# A helical minibinder against a fasciclin domain

The starting design is a 67-residue minibinder that rests two helices against a fasciclin domain-containing protein from an unclassified Polynucleobacter.

Target sequence: MQLQNKVLKMSSSTYEHFEGCVLCGLIDTAISSGIFKIWTKLIKKSEWFQLLDNGGFFTLFIPTDAAFSRVPPEYLQALESNPEELNDFIDHFIVPEFASTKVHNSHYSSIAGDDLLIESNLSGPSVNRVSIKIENIIATNGMIHAVDSIDIFNTKKN

Starting binder: SEEEIEKIAEDYMRIMRKVFEAFKRRGFSKEDLKEFLKLILDDFDNKMGRVRPKLEKVFDELLEEYN

Predicted structure:
């Protein structure tokens, strides 16, 4: 039961709350974790909420509440009050395919068009050099990686 | 209501265009895209059956635009 142990280690109360369902969708999984409250509030206001609640397969790089605590409050307020800016922001954190940290040095394209490089090295897994704190969280319609910062995307080619 | 159903279909079209562009950047085939859309529609039957017919039309239109 290695998958159940990883889920319990990440959030034992989350797994136990979904007793009637071993796995839940991406949105319910994110809510039940208890560490994505800010992102959950933002996603519920975005065009993505309905789609991420249903089918498909998406990998989400979700900044933790700790990651958001280092973001200026006025930036978050602007996102909450401007639907276009909110949707543009959310697009950076979604990849419409399976993107596991088990694949060495892999490149993916976010919805926004970012090049997301996933690396696994001695210091742990990362995406564009941002630490992945909790990797490969499985949901019925995708996967979640908990990231340490909102700055996982590169707006300029180097 | 019909208005709510149309709103949902419009949101899906807008988002699915974004998904199609990501697939193009990754070099995915039209068949890969059809499989992805099927995953959405299959789950949709379990939750939002009244929206499905409009989404099928939207998806057919988007698939014809995919190069």
């Amino acid at each position: 039961m290695q998958l159940q142990n990883k889920v319990l280690k990440m959030s034992s109360s989350t797994y136990e709350h979904f007793e009637g369902c071993v796995l839940c969708g991406l949105i319910d999984t994110a809510i039940s974790s208890g560490i994505f409250k800010i992102w959950t509030k933002l996603i519920k206001k975005s065009e993505w909420f309905q789609l991420l609640d249903n089918g498909g397969f998406f990998t989400l790089f979700i900044p933790t509440d700790a990651a958001f605590s280092r973001v200026p409050p006025e930036y978050l307020q602007a996102l909450e009050s401007n639907p276009e800016e909110l949707n543009d922001f959310i697009d950076h954190f979604i990849v419409p395919e399976f993107a596991s940290t088990k694949v060495h040095n892999s490149h993916y394209s976010s919805i926004a068009g970012d090049d997301l490089l996933i690396e696994s090295n001695l210091s742990g897994p990362s995406v564009n050099r941002v630490s992945i704190k909790i990797e490969n969280i499985i949901a019925t319609n995708g996967m979640i990686h908990a990231v340490d910062s909102i700055d996982i995307f590169n707006t300029k080619k180097n | 209501s019909e208005e709510e159903i149309e709103k949902i279909a419009e949101d899906y079209m807008r988002i699915m265009r974004k998904v199609f562009e990501a697939f193009k950047r990754r070099g995915f085939s039209k068949e890969d895209l059809k499989e992805f859309l099927k995953l959405i529609l299959d789950d949709f039957d379990n939750k939002m059956g009244r929206v499905r017919p409009k989404l099928e039309k939207v998806f057919d239109e988007l698939l014809e635009e995919y190069n």

The binder's first helix runs from the target's Glu47, Trp48, Gln50 and Leu51, past Asp91 and Pro96, to Glu97 and Ser109. Its second helix lies along the target's stretch from Asp53 to Phe58. All structures and outcomes here are computed predictions, with no experimental measurement behind them. Each variant is made from, and compared with, the best design so far, called the reference.

## The first helix near Glu47

Serine in place of the binder's Arg14 scores far below the starting design. The arginine forms a salt bridge with the target's Glu47, whereas the variant cannot be placed on the target with confidence. Serine is short and uncharged, so the loss of that pairing is the likely cause.

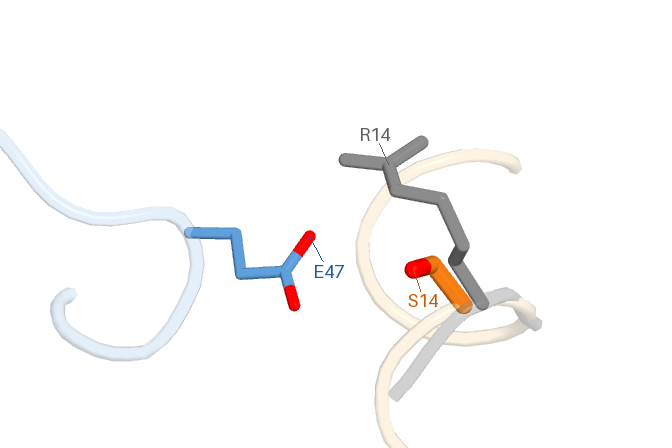
Serine in place of Arg14 near the target's Glu47, overlaid on the reference pose, with the old side chain gray, the new one orange and target residues blue. Each close-up shows one of several predicted models, with close polar atoms joined by dashes; the text follows the consensus of the predictions, so the two can differ.

With threonine in place of Tyr12 and glutamate in place of Arg14, the modelled interface deteriorates sharply. No reliable pose emerges. Threonine probably cannot cover the target's Gln50 and Leu51 as the tyrosine ring does, and glutamate would bring a like charge toward its Glu47. The two effects cannot be separated.

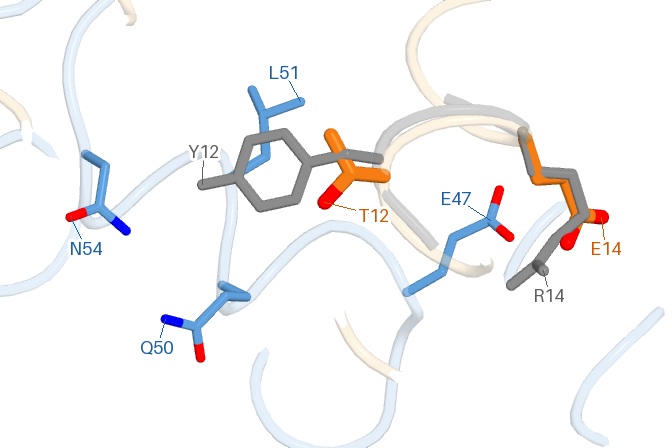
Threonine in place of Tyr12 and glutamate in place of Arg14, overlaid on the reference pose beside the target's Glu47, Gln50 and Leu51.

## Around Pro96 and Glu97

Methionine in place of Phe36, on the binder's second helix, is predicted to bind worse. The phenylalanine lies against the target's Gly56, Phe57, Phe58 and Pro96, while the variant's position is uncertain. Methionine is also hydrophobic, which suggests that this patch needs the breadth and rigidity of a ring.

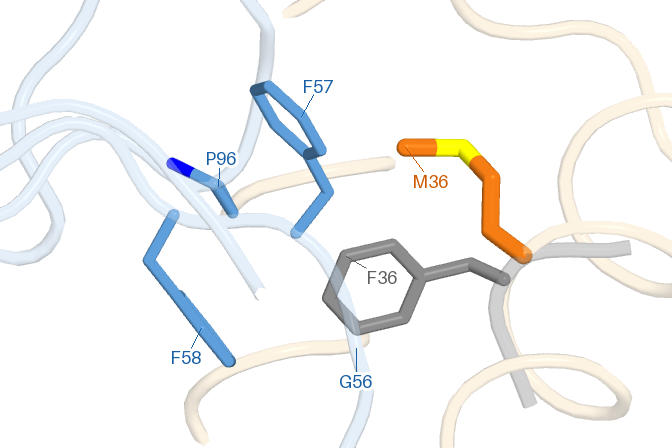
Methionine in place of Phe36, overlaid on the reference pose with the target's Gly56, Phe57, Phe58 and Pro96.

Lysine in place of Tyr12, together with glutamate in place of Arg26, brings a large predicted loss. In the reference, Tyr12 covers the target's Gln50 and Leu51, and Arg26 pairs with its Glu97 and touches Ser109. The variant finds no dependable pose. Removing the ring, reversing the charge beside Glu97, or both could be responsible.

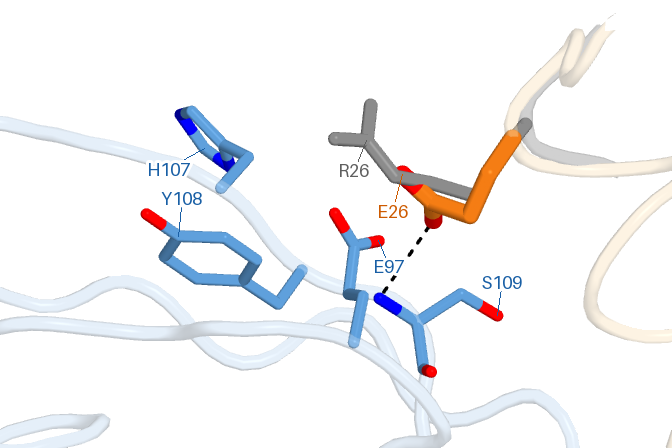
Glutamate in place of Arg26, with the target's Glu97, His107, Tyr108 and Ser109.

## The rim and the flanks

Aspartate in place of the binder's Glu35 is predicted to be neutral, and the reference stays. Neither side chain at this second-helix position holds a lasting contact with the target. Shortening it while keeping its charge appears to disturb little.

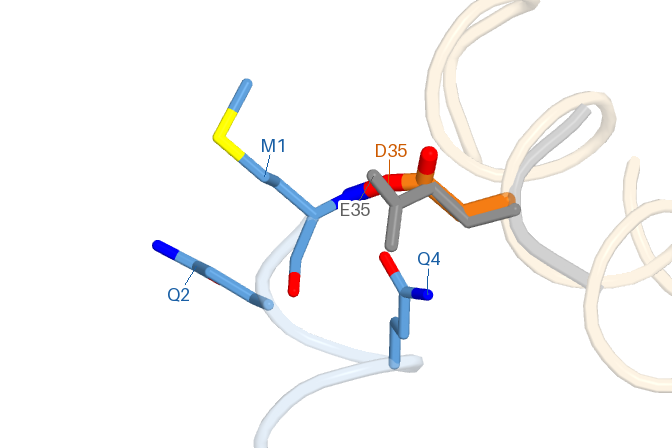
Aspartate in place of Glu35 near the target's Met1, Gln2 and Gln4, with the reference binder overlaid on the new pose.

A variant with asparagine in place of Lys18 and leucine in place of Asp43 scores far below the reference. The lysine bridges the target's Glu47 and Asp91 and lies against Ile111. The aspartate touches the target's Asn54 and hydrogen-bonds to the backbone of Gly55. Neither replacement could reproduce those charged or polar interactions in full, and no convincing pose remains, but the loss cannot be assigned to one mutation.

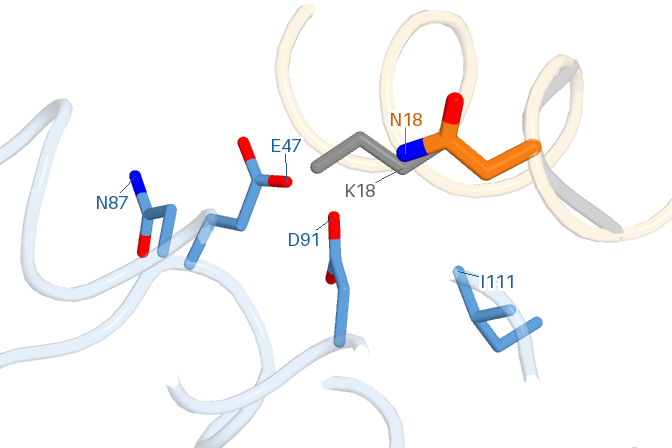
Asparagine in place of Lys18, overlaid on the reference pose with the target's Glu47, Asp91 and Ile111.

## Aromatic and aliphatic contacts

Phenylalanine in place of the binder's Tyr12 is predicted to be beneficial, and this variant becomes the reference. The ring still lies on the target's Gln50 and Leu51, so the hydroxyl seems dispensable. Elsewhere, the binder's Ile40 reaches Leu51 and its Asp11 meets the like-charged Glu47, while Arg25 loses the target's Gly113 and Phe36 loses Gly56. A less polar ring may suit the leucine, though these shifts do not clearly explain the gain.

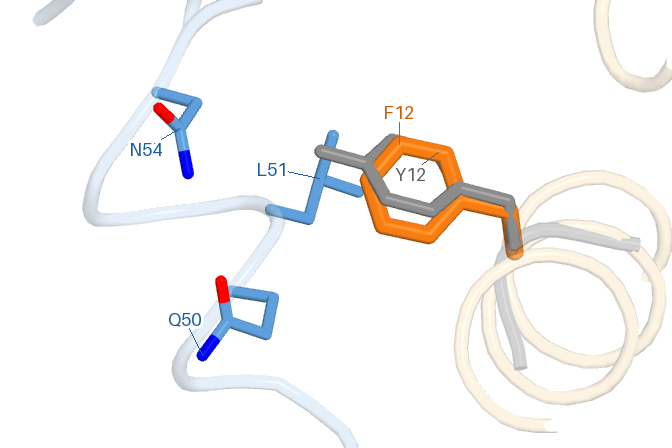
Phenylalanine in place of Tyr12, with the target's Gln50, Leu51 and Asn54.

Threonine in place of both Phe36 and Met48 scores below the new reference. Phe36 sits on the target's Phe57, Phe58 and Pro96, whereas Met48 only grazes its Gln50 and Asn54. Neither threonine keeps a persistent contact. The missing ring is the likelier cause, although this pair does not isolate it.

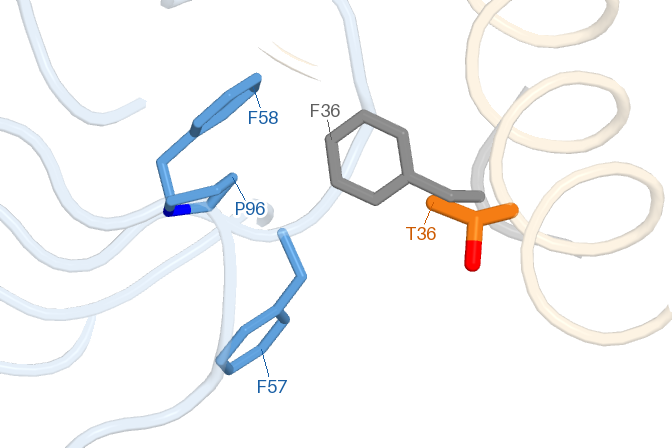
Threonine in place of Phe36, with the target's Phe57, Phe58 and Pro96.

Alanine in place of Val19, midway along the binder's first helix, is predicted to be strongly deleterious. Valine rests on the target's Pro96, and without it the binder has no well-defined placement. A lone methyl group probably leaves a gap against this nonpolar surface.

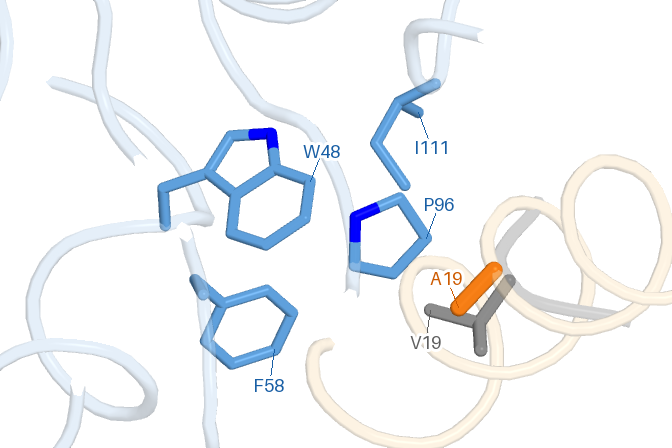
Alanine in place of Val19, with the target's Trp48, Phe58, Pro96 and Ile111.

With histidine in place of the binder's Phe44, the modelled interface is about as good as before, and the mutation is not kept. The phenylalanine's contact with the target's Asn54 disappears, but the binder's Met48 now lies against that residue and its Leu39 reaches the target's Gln4. The lost contact is apparently minor or readily replaced.

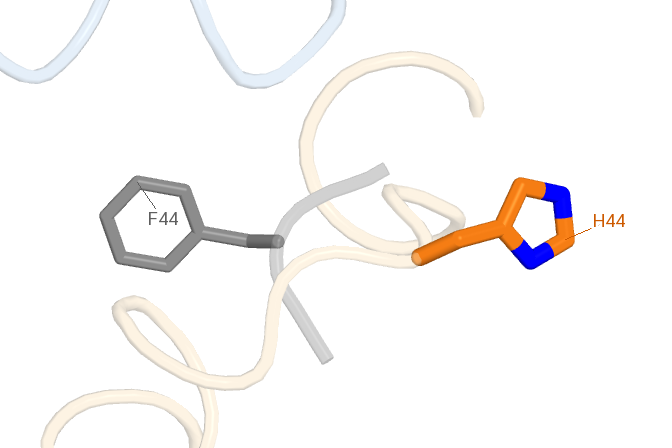
Histidine in place of Phe44, with the reference binder overlaid on the new pose and no target residue near enough to draw.

## The first helix and its adjoining loop

Tyrosine in place of Ile15, combined with histidine in place of Arg25, is predicted to bind much worse. Ile15 fits against the target's Glu47, Trp48 and Leu51, while Arg25 hydrogen-bonds to its Ser109 and the neighbouring backbone. The variant's pose is unresolved. Tyrosine may crowd the first site and histidine may fall short of the second, but their shares are unknown.

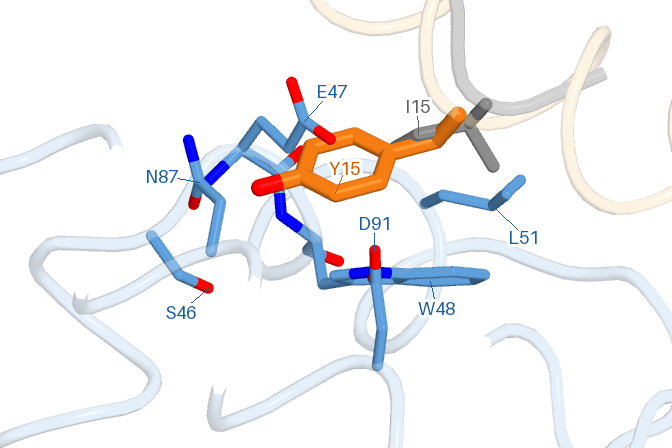
Tyrosine in place of Ile15, overlaid on the reference pose with the target's Glu47, Trp48 and Leu51.

Valine in place of Ala22, with lysine in place of Phe28, gives a predicted gain, and both pass into the reference. Valine keeps alanine's contact with the target's Pro96 and extends to Ile111. In the binder's loop, lysine forms a salt bridge with the target's Glu97, which phenylalanine merely leaned on. The binder's Arg26 also gains a hydrogen bond to the backbone of the target's His107, while Arg25 loses one to that of Ile111. Fuller packing and better charge pairing are both plausible, and neither is tested alone.

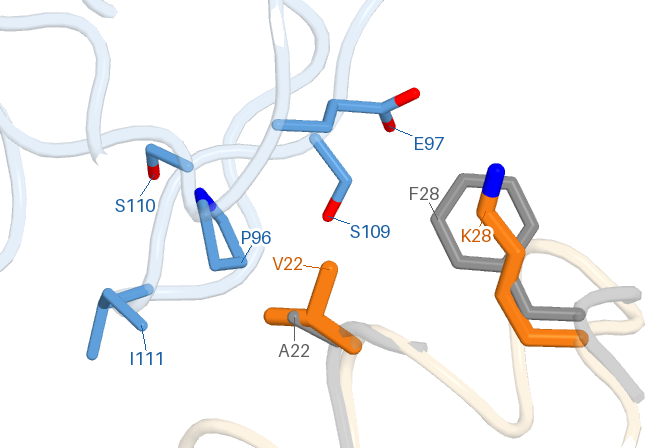
Valine in place of Ala22 and lysine in place of Phe28, with the target's Pro96, Glu97 and Ile111.

## The faces of the two helices

Isoleucine in place of the binder's Phe36 is predicted to be deleterious. It maintains none of the ring's contacts with the target's Phe57, Phe58 and Pro96. Taken with methionine and threonine, this suggests that the site needs size and shape as well as hydrophobicity.

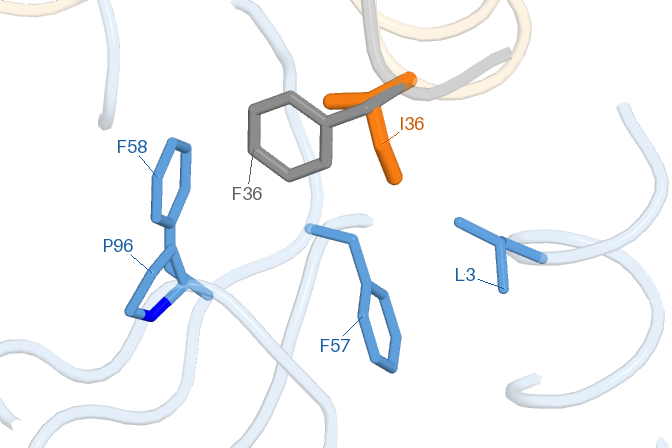
Isoleucine in place of Phe36, with the target's Phe57, Phe58 and Pro96.

Serine in place of the binder's Phe12 scores far below the reference. The ring over the target's Gln50 and Leu51 is gone, and the pose becomes uncertain. This single mutation supports what the paired threonine and lysine variants could only hint at: position 12 seems to need a large, mostly nonpolar surface.

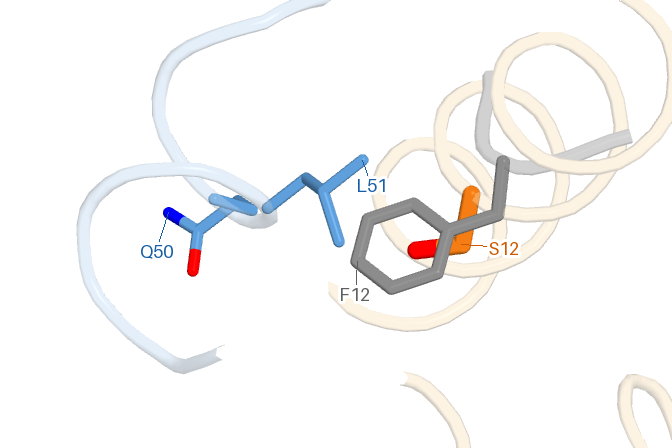
Serine in place of Phe12, overlaid on the reference pose with the target's Gln50 and Leu51.

Histidine in place of the binder's Asp43 scores level with the reference and is not retained. It keeps the contact with the target's Gly55 but gives up Asn54, and the binder's Ile40 parts from the target's Leu51. The acid thus seems unnecessary here, which points tentatively to Lys18 as the costlier loss in the earlier asparagine and leucine variant.

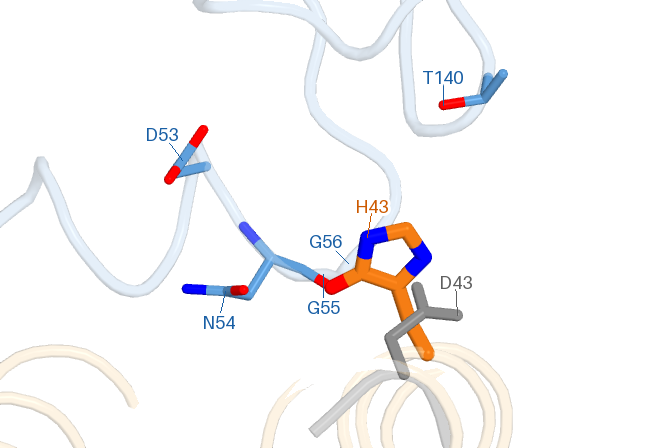
Histidine in place of Asp43, with the target's Asp53, Asn54, Gly55 and Gly56.

With isoleucine in place of the binder's Val19, the modelled interface improves greatly, and the mutation is kept. Where valine touches the target's Pro96, isoleucine reaches Phe58. The binder's Lys47 gains a hydrogen bond to the backbone of the target's Gln50, while Ile40 loses Gly56. The extra carbon plausibly fills the space that alanine would leave emptier still.

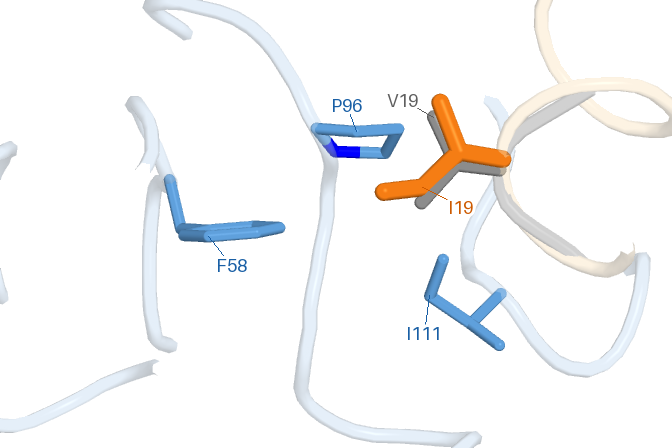
Isoleucine in place of Val19, with the target's Phe58, Pro96 and Ile111.

## What the target asks of a binder

The best design carries the new residues Phe12, Ile19, Val22 and Lys28. Its interface is modelled with confidence, and it is predicted to bind far better than the start.

Final binder: SEEEIEKIAEDFMRIMRKIFEVFKRRGKSKEDLKEFLKLILDDFDNKMGRVRPKLEKVFDELLEEYN

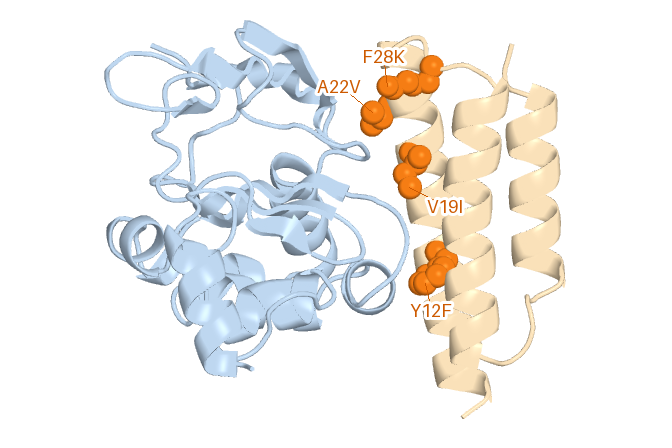
The final complex, with the target pale blue, the binder pale orange and the side chains that differ from the start as orange spheres.

The predictions favor a well-filled nonpolar centre. On the binder, that means phenylalanine at position 12 over the target's Gln50 and Leu51, isoleucine at 19 against Phe58, and phenylalanine at 36 across Phe57, Phe58 and Pro96. The binder's Ile15 and Val22 extend this surface, though each is tested only in a paired mutation.

Around that centre, the predictions favor long, positive side chains facing the target's acids: Arg14 at Glu47, Lys18 between Glu47 and Asp91, and Arg26 and Lys28 at Glu97. The binder's Arg25 adds hydrogen bonds around the target's Ser109. Of these, only Arg14 is tested on its own.

Binder positions 35, 43 and 44 tolerate the single mutations tried. The changes to avoid are small side chains at 12 or 19, loss of the ring at 36, and removal or reversal of the positive charges beside the target's acidic residues.